Interviewer: The target is a DUF4911 domain-containing protein from Actinomycetota.

Target sequence: MPDRTTYEIVIRGRPSARLLRPLLDDFTFEHHDDGTTGLIGPVTDTAHLHGLLAHLASVNAEVISIAPLTDQSDHRPRSATP

Starting antibody Fv: VH: QVQLQESGPGLVKPSETLSLTCTVSGFSIDIDSIHWVRQAPGKGLEWLGVIFLDGFTIYNTPFTSRLTISVDTSKNQFSLKLSSVTAADTAVYYCARQASSAFDHWGQGTLVTVSS VL: EIVLTQSPDFQSVTPKEKVTITCRASQSVVKYLHWYQQKPDQSPKLLIKHATTLHSGIPSRFSGSGSGTDFTLTINSLEAEDAATYYCQQGYRQKTTFGQGTKLEIK

Here is the predicted structure of the unmutated complex.
Amino acid sequence: MPDRTTYEIVIRGRPSARLLRPLLDDFTFEHHDDGTTGLIGPVTDTAHLHGLLAHLASVNAEVISIAPLTDQSDHRPRSATP
Amino acid sequence: QVQLQESGPGLVKPSETLSLTCTVSGFSIDIDSIHWVRQAPGKGLEWLGVIFLDGFTIYNTPFTSRLTISVDTSKNQFSLKLSSVTAADTAVYYCARQASSAFDHWGQGTLVTVSS
Amino acid sequence: EIVLTQSPDFQSVTPKEKVTITCRASQSVVKYLHWYQQKPDQSPKLLIKHATTLHSGIPSRFSGSGSGTDFTLTINSLEAEDAATYYCQQGYRQKTTFGQGTKLEIK
Repeated sequence: MPDRTTYEIVIRGRPSARLLRPLLDDFTFEHHDDGTTGLIGPVTDTAHLHGLLAHLASVNAEVISIAPLTDQSDHRPRSATP
Repeated sequence: QVQLQESGPGLVKPSETLSLTCTVSGFSIDIDSIHWVRQAPGKGLEWLGVIFLDGFTIYNTPFTSRLTISVDTSKNQFSLKLSSVTAADTAVYYCARQASSAFDHWGQGTLVTVSS
Repeated sequence: EIVLTQSPDFQSVTPKEKVTITCRASQSVVKYLHWYQQKPDQSPKLLIKHATTLHSGIPSRFSGSGSGTDFTLTINSLEAEDAATYYCQQGYRQKTTFGQGTKLEIK
């Protein structure tokens, strides 16, 4: 029920699906022209994010960046109400 | 240019196994997974599953007990087997390549009819 | 499972009109929503990826908008060859899903 924050975790290269197995059901992969791969998916809390990063570290994935994608909690404007 | 082509028998008897092959040709550095999608006559598109080039698979939940997707990289062939078929499995079956989460290349589709 | 609900299911349209088709997702898919056109007896054809990006070779009368849960495909000046069934697809998760389809017919 609570909306999750979508993150993009950018890693170097194009790792195999087996290497990224814990993320595969909830994340999608987008390969970038610069040779990096974006792992996009929902993160429920800080512990979940740390678990994802621990897995990536355990398989020697080089994490380049971690950022939330736009807060998509809604389909309504965030502010502009007069 | 990437091209996909489905092949297999057009008629399968109930309770038997439906078996299809998707042959991929052309150069592409972006191919890392092949998906199977089907469409029953007059109905919408239904995703069945995906196989990555390393052989890893993910299946749509209703099909996990009946579906097997495999790859033979030496022949650039991807196979689909669906066991214990019924009339409800009559559909056009497509293979498709995923690029940037979208399906940018589709095979022509092959109709499989399940009938006594 | 992320359910995509399209509206309308069917629409009879006149050439030159502006046509709007919507897709609503049961949860946010951010921008990972794609649109396909399927003509009778043909494979689906990708029109728009990532909600707004026109795929190569697709006429500019097609456009997409939206993010999160509410998405729109627009055909600004309908042509006769645009009679087809249109599907949205979420690529947010590997277990992808499609909307139920919107059939456009020429009046």

Designer: All structures and binding changes here are computed, not measured.

Interviewer: The first step puts valine in place of H:Phe52, which rests against the target's Ala17 (numbering is sequential; H: and L: mark the antibody's heavy and light chains, and target residues have no prefix). Which way does affinity move?

Designer: Downward, in the prediction. Valine still reaches Ala17, but hydrogen bonds from H:Asp30 to Arg14 and H:Asp54 to Ala17 disappear. The larger ring probably supports the surrounding contacts.

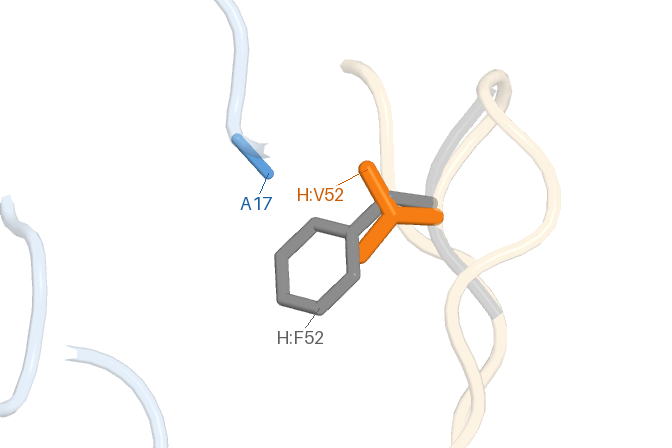
Valine (orange) in place of H:Phe52 (gray), with the target's Ala17 (blue). The close-ups each come from a single predicted structure, whose polar contacts are dashed; only those that persist from model to model count as bonds in the text.

Interviewer: L:Arg93 lies against Asp26, close to the similarly charged Arg4. Does histidine in its place bind more tightly than the current lead?

Designer: No, just about as tightly, as modelled. Histidine only grazes Thr28. Relief from repulsion may offset the lost Asp26 contact.

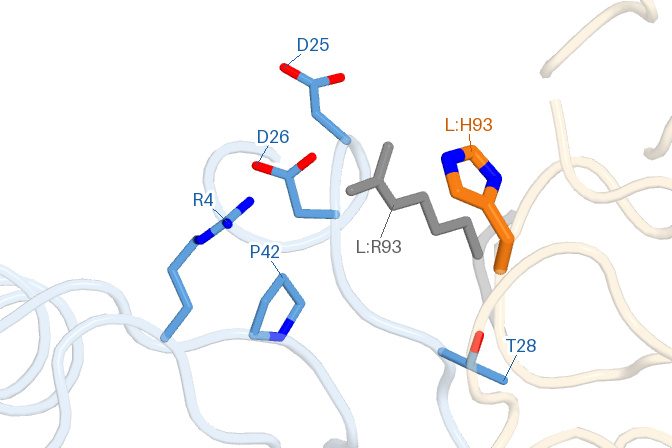
Histidine in place of L:Arg93, with Arg4, Asp26 and Thr28.

Interviewer: H:Ile29 hydrogen-bonds to Arg14 through its backbone. I'm curious whether valine in its place holds the target more firmly.

Designer: No, predicted binding is about as firm. Valine merely brushes Arg14, while H:Asp54 gains contact with Ala17, so that bond seems dispensable.

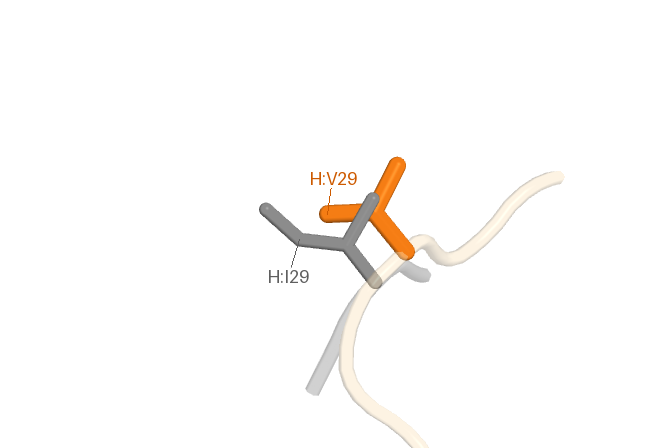
Valine in place of H:Ile29, with no target residue near enough to draw.

Interviewer: Tyrosine in place of L:Arg93, the residue beside Asp26 and Arg4: keep or toss?

Designer: Toss; predicted binding worsens sharply. No reliable bound structure emerges, so contacts cannot explain the loss.

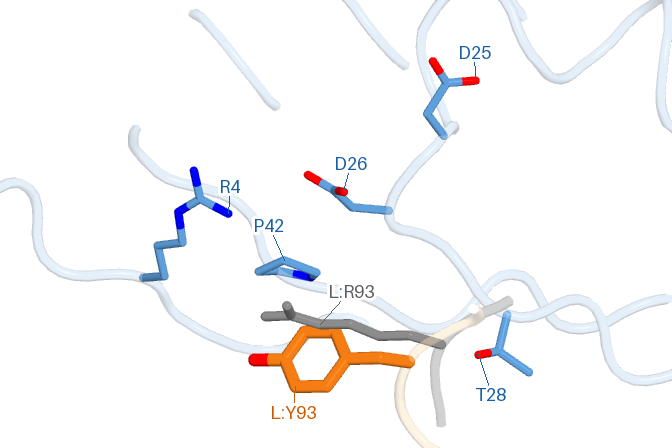
Tyrosine in place of L:Arg93, with Arg4, Asp26 and Pro42.

Interviewer: L:Gln94 skims Leu24, Asp25, Phe27, Thr28 and Phe29. Where does affinity go with methionine in its place?

Designer: Upward, by prediction, making this the current lead. Methionine settles against Thr28 and Phe29, although H:Asp30 loses its backbone bond to Arg14. A flexible, nonpolar side chain probably suits this largely hydrophobic patch better than an amide.

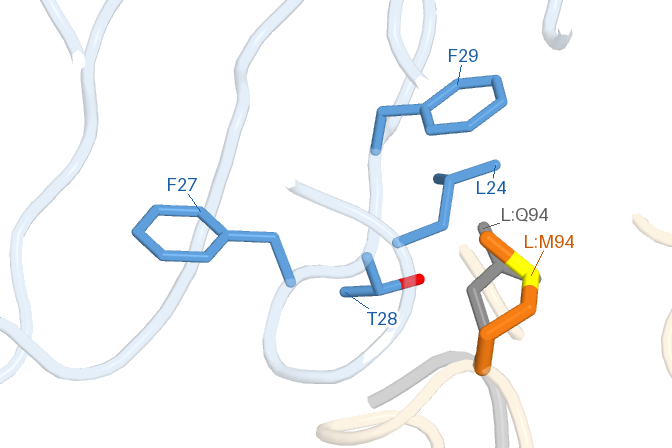
Methionine in place of L:Gln94, with Leu24, Phe27, Thr28 and Phe29.

Interviewer: H:Phe56 lies on the helical residues Ala17, Arg21 and Leu24. Does leucine in its place bind more tightly?

Designer: Yes, more tightly in the model, and it joins the current lead. Leucine contacts Ala17, Arg18 and Arg21. Its branched shape may fit the helix better than a flat ring.

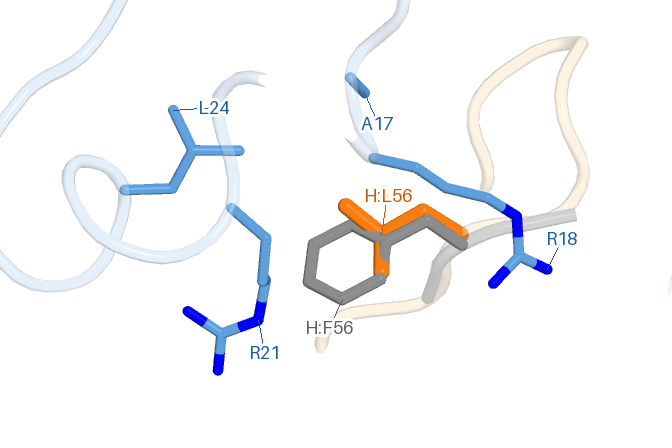
Leucine in place of H:Phe56, with Ala17, Arg18, Arg21 and Leu24.

Interviewer: Next come isoleucine in place of L:Tyr32, which contacts Ile40 and Leu69, and arginine in place of L:Tyr92, which hydrogen-bonds to Thr6 and covers Gly41 and Pro42. Is the target held more firmly?

Designer: No, less firmly, as computed. Isoleucine retains only Ile40, and arginine only Gly41. A new salt bridge from L:Lys31 to Asp74 apparently cannot replace the aromatic packing, though neither mutation can be blamed alone.

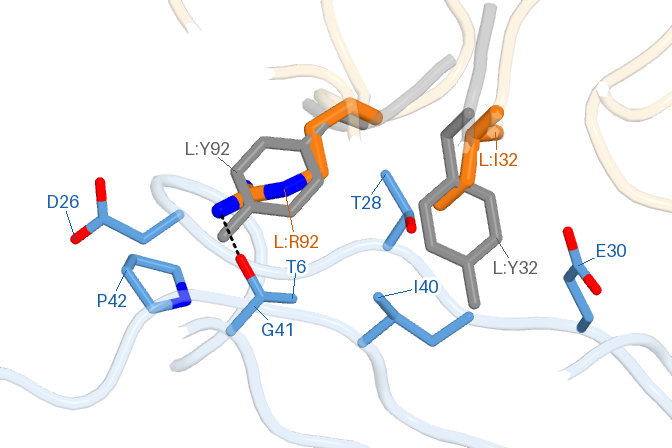
Isoleucine in place of L:Tyr32 and arginine in place of L:Tyr92, with Thr6, Ile40, Gly41 and Pro42.

Interviewer: Tyrosine in place of H:Ala99, which has no steady contact, plus leucine in place of H:Ser100, which grazes Glu30: keep or toss?

Designer: Keep; predicted binding improves, and both enter the current lead. Tyrosine hydrogen-bonds to Asp33, leucine leans on Glu30, and L:Met94 now reaches Leu24. Larger side chains seem to extend this loop's reach, but their separate contributions are unknown.

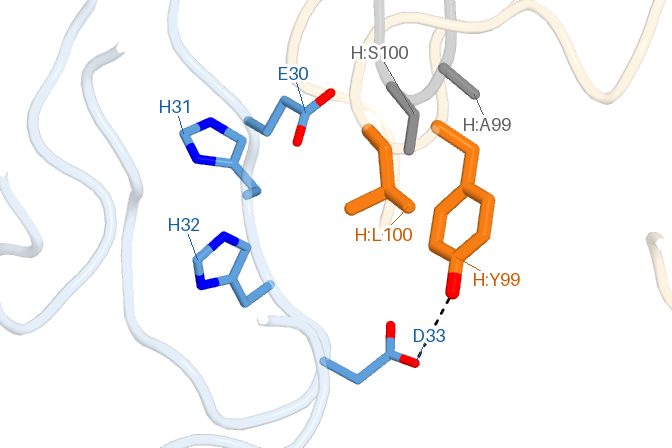
Tyrosine in place of H:Ala99 and leucine in place of H:Ser100, with Glu30 through Asp33.

Interviewer: L:Tyr32 now contacts Glu30, Ile40 and Leu69. Which direction does affinity take with lysine in its place?

Designer: Predicted affinity stays roughly put, so tyrosine remains. Lysine keeps Ile40 and forms a salt bridge with Glu30, but hydrogen bonds from H:Ser101 to Glu30 and H:Asp32 to His31 vanish. Gains and losses plausibly cancel.

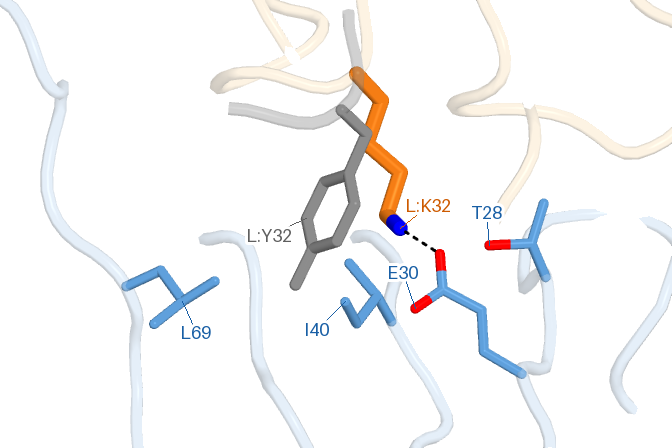
Lysine in place of L:Tyr32, with Glu30, Ile40 and Leu69.

Interviewer: H:Asp54 touches Ser16 and hydrogen-bonds to the backbone of Ala17 and Arg18. Does lysine in its place tighten binding?

Designer: No, predicted binding is far weaker, with no dependable pose. Aspartate probably caps the start of the helix, accepting bonds from exposed backbone amides, which a lysine side chain cannot do.

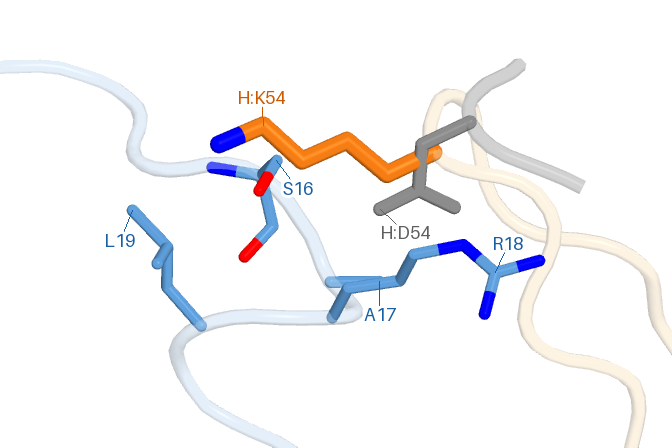
Lysine in place of H:Asp54, overlaid on the earlier design's pose, with Ser16, Ala17 and Arg18.

Interviewer: Take alanine in place of H:Asp32, which hydrogen-bonds to His31, and threonine in place of H:Ser101, which hydrogen-bonds to Glu30. I wonder whether the grip is firmer.

Designer: No, it is predicted to loosen. Alanine makes no steady contact, threonine scarcely reaches Glu30, and L:Tyr32 and L:His50 lose their Glu30 interactions. Disrupting this polar network likely matters, and either mutation could contribute.

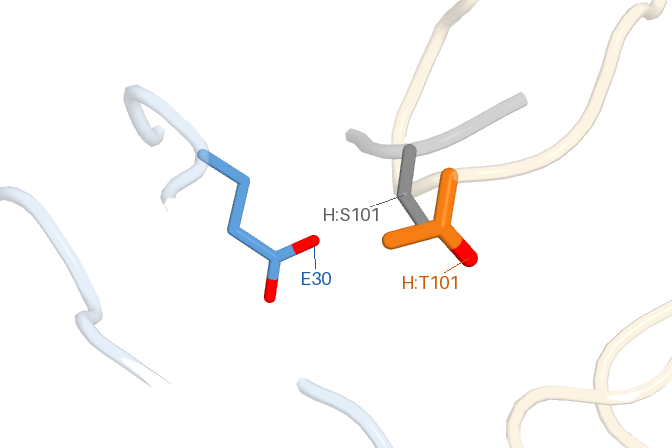
Threonine in place of H:Ser101, with Glu30.

Interviewer: Alanine in place of H:Asp32, the partner of His31, now with glycine in place of H:Leu100, which leans on Glu30: keep or toss?

Designer: Toss; computed binding worsens. Alanine again loses His31, and glycine only skims Phe29 and Glu30. The missing bond, lost packing or a floppier loop could each be responsible.

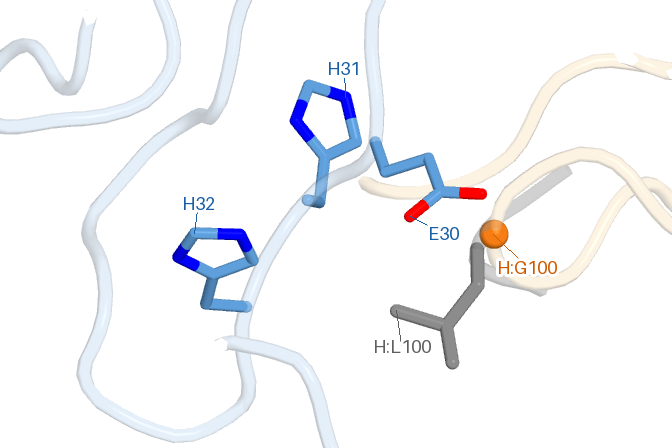
Glycine in place of H:Leu100, with Glu30, His31 and His32.

Interviewer: And asparagine alone in place of H:Asp32, at that His31 hydrogen bond? Which way does affinity move?

Designer: Downward, the model predicts. Asparagine touches His31 without the bond, and H:Ser101 loses its hold on Glu30. Since the size hardly changes, the carboxylate itself appears to matter.

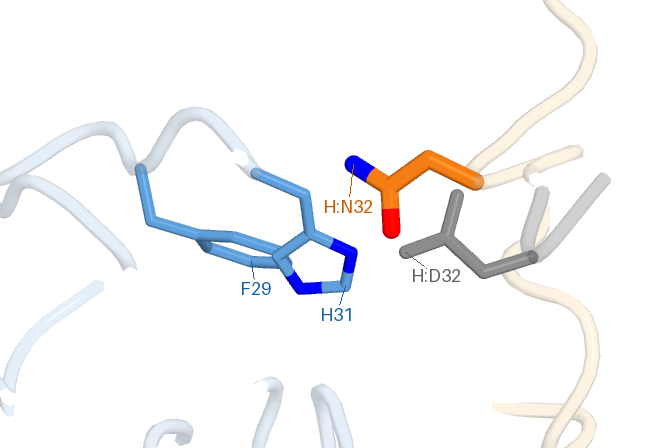
Asparagine in place of H:Asp32, with Phe29 and His31.

Interviewer: L:Val30 sits against Thr6. Does lysine in its place bind more tightly than the current lead?

Designer: No, far less tightly by prediction. There is no trustworthy pose to inspect, but a long, charged side chain may not fit where compact valine does.

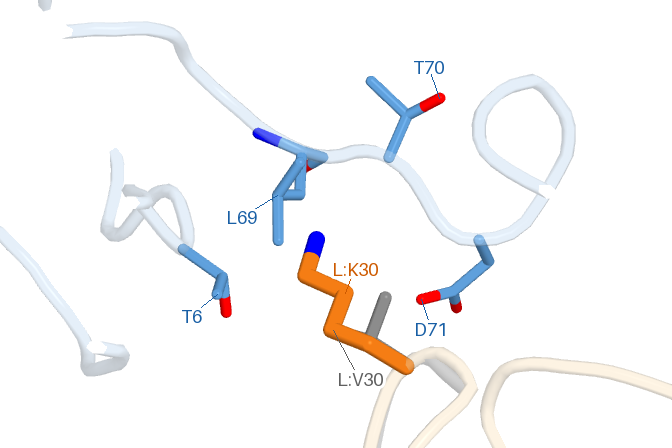
Lysine in place of L:Val30, overlaid on the earlier design's pose, with Thr6, Leu69 and Asp71.

Interviewer: L:Gly91 lightly touches Thr28. I'm curious whether asparagine in its place secures the target more firmly.

Designer: No, much less firmly, as modelled. Its own contact stays marginal, while H:Leu100, H:Ser101 and L:Tyr32 all lose interactions with Glu30. Adding a side chain may crowd the neighbouring loops.

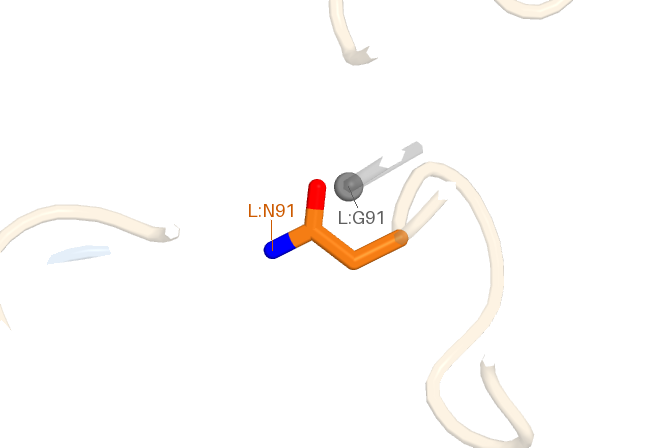
Asparagine in place of L:Gly91, with no target residue near enough to draw.

Interviewer: L:Tyr92 hydrogen-bonds to Thr6 and lies across Ile40 and Pro42. Glutamine in its place: keep or toss?

Designer: Toss; expected binding falls steeply. Glutamine only brushes that patch, and H:Ser101 loses some of its hold on Glu30. The broad ring probably provides packing that a flexible polar chain cannot.

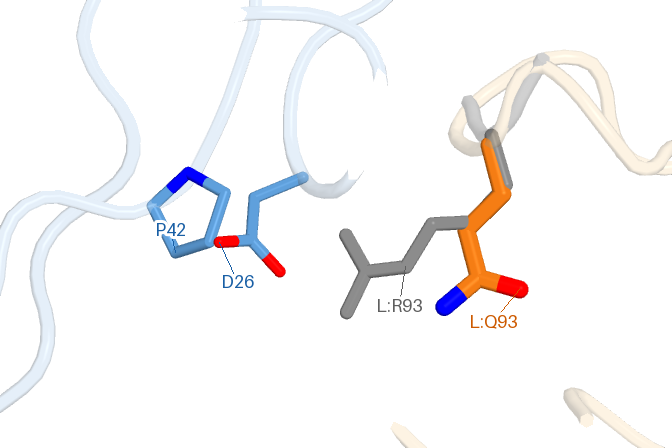
Glutamine in place of L:Arg93, with Asp26 and Pro42.

Interviewer: Keeping the steps in order, glutamine in place of L:Arg93 comes just before that L:Tyr92 mutation, on the same current lead. The arginine only grazes Asp26, Thr28 and Pro42. Where does affinity go?

Designer: Essentially nowhere, by prediction, so arginine stays. Glutamine just skims Thr28, suggesting that this position contributes little directly, unlike its neighbour L:Tyr92.

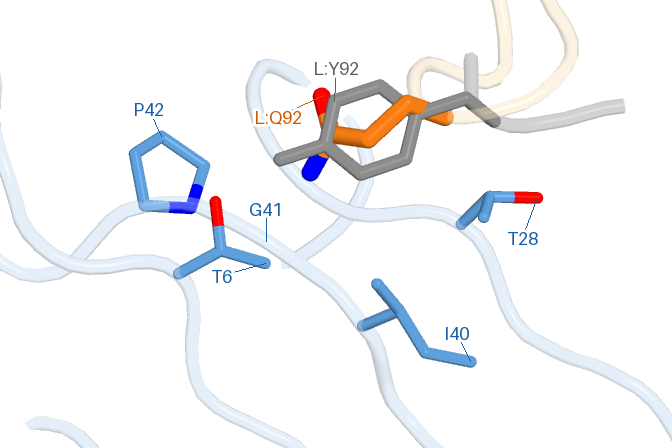
Glutamine in place of L:Tyr92, with Thr6, Ile40 and Pro42.

Interviewer: Does phenylalanine in place of H:Asp54, which bonds to the Ala17 and Arg18 backbone, give tighter binding?

Designer: No, predicted binding is far weaker, and no convincing pose appears. Like lysine, phenylalanine cannot accept those hydrogen bonds through its side chain, consistent with a capping role for aspartate.

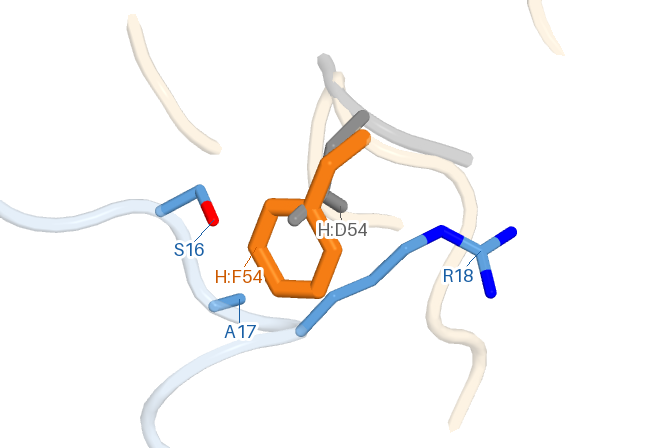
Phenylalanine in place of H:Asp54, overlaid on the earlier design's pose, with Ser16, Ala17 and Arg18.

Interviewer: Which design comes out best?

Designer: The one carrying L:Met94, H:Leu56, H:Tyr99 and H:Leu100. It is predicted to bind far better than the start, with a confidently modelled interface.

Final sequence: VH: QVQLQESGPGLVKPSETLSLTCTVSGFSIDIDSIHWVRQAPGKGLEWLGVIFLDGLTIYNTPFTSRLTISVDTSKNQFSLKLSSVTAADTAVYYCARQYLSAFDHWGQGTLVTVSS VL: EIVLTQSPDFQSVTPKEKVTITCRASQSVVKYLHWYQQKPDQSPKLLIKHATTLHSGIPSRFSGSGSGTDFTLTINSLEAEDAATYYCQQGYRMKTTFGQGTKLEIK

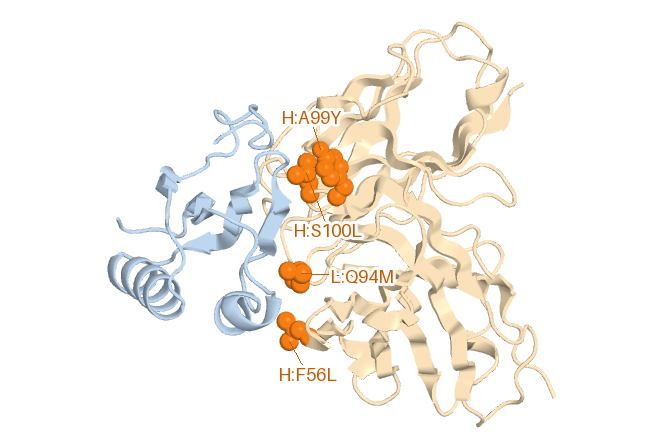
The final complex, with the target pale blue, the binder pale orange and the changed side chains as orange spheres.

Interviewer: What does this target want from a binder?

Designer: The predictions favor nonpolar side chains along the helix and adjoining strand: H:Phe52 and H:Leu56 against Ala17, and L:Met94 across Leu24, Thr28 and Phe29. They favor compact L:Val30 at Thr6, aromatic L:Tyr92 over Thr6, Ile40 and Pro42, and, as a pair, the larger H:Tyr99 and H:Leu100 reaching Asp33 and Glu30.

The preferred polar anchors are H:Asp54 at the helix backbone and H:Asp32 at His31, with H:Ser101 and L:His50 bonding to Glu30. L:Arg93 is more forgiving, accepting histidine or glutamine, though not tyrosine. The predictions argue against replacing either aspartate, shrinking H:Phe52, removing the L:Tyr92 ring, putting lysine at L:Val30 or enlarging L:Gly91.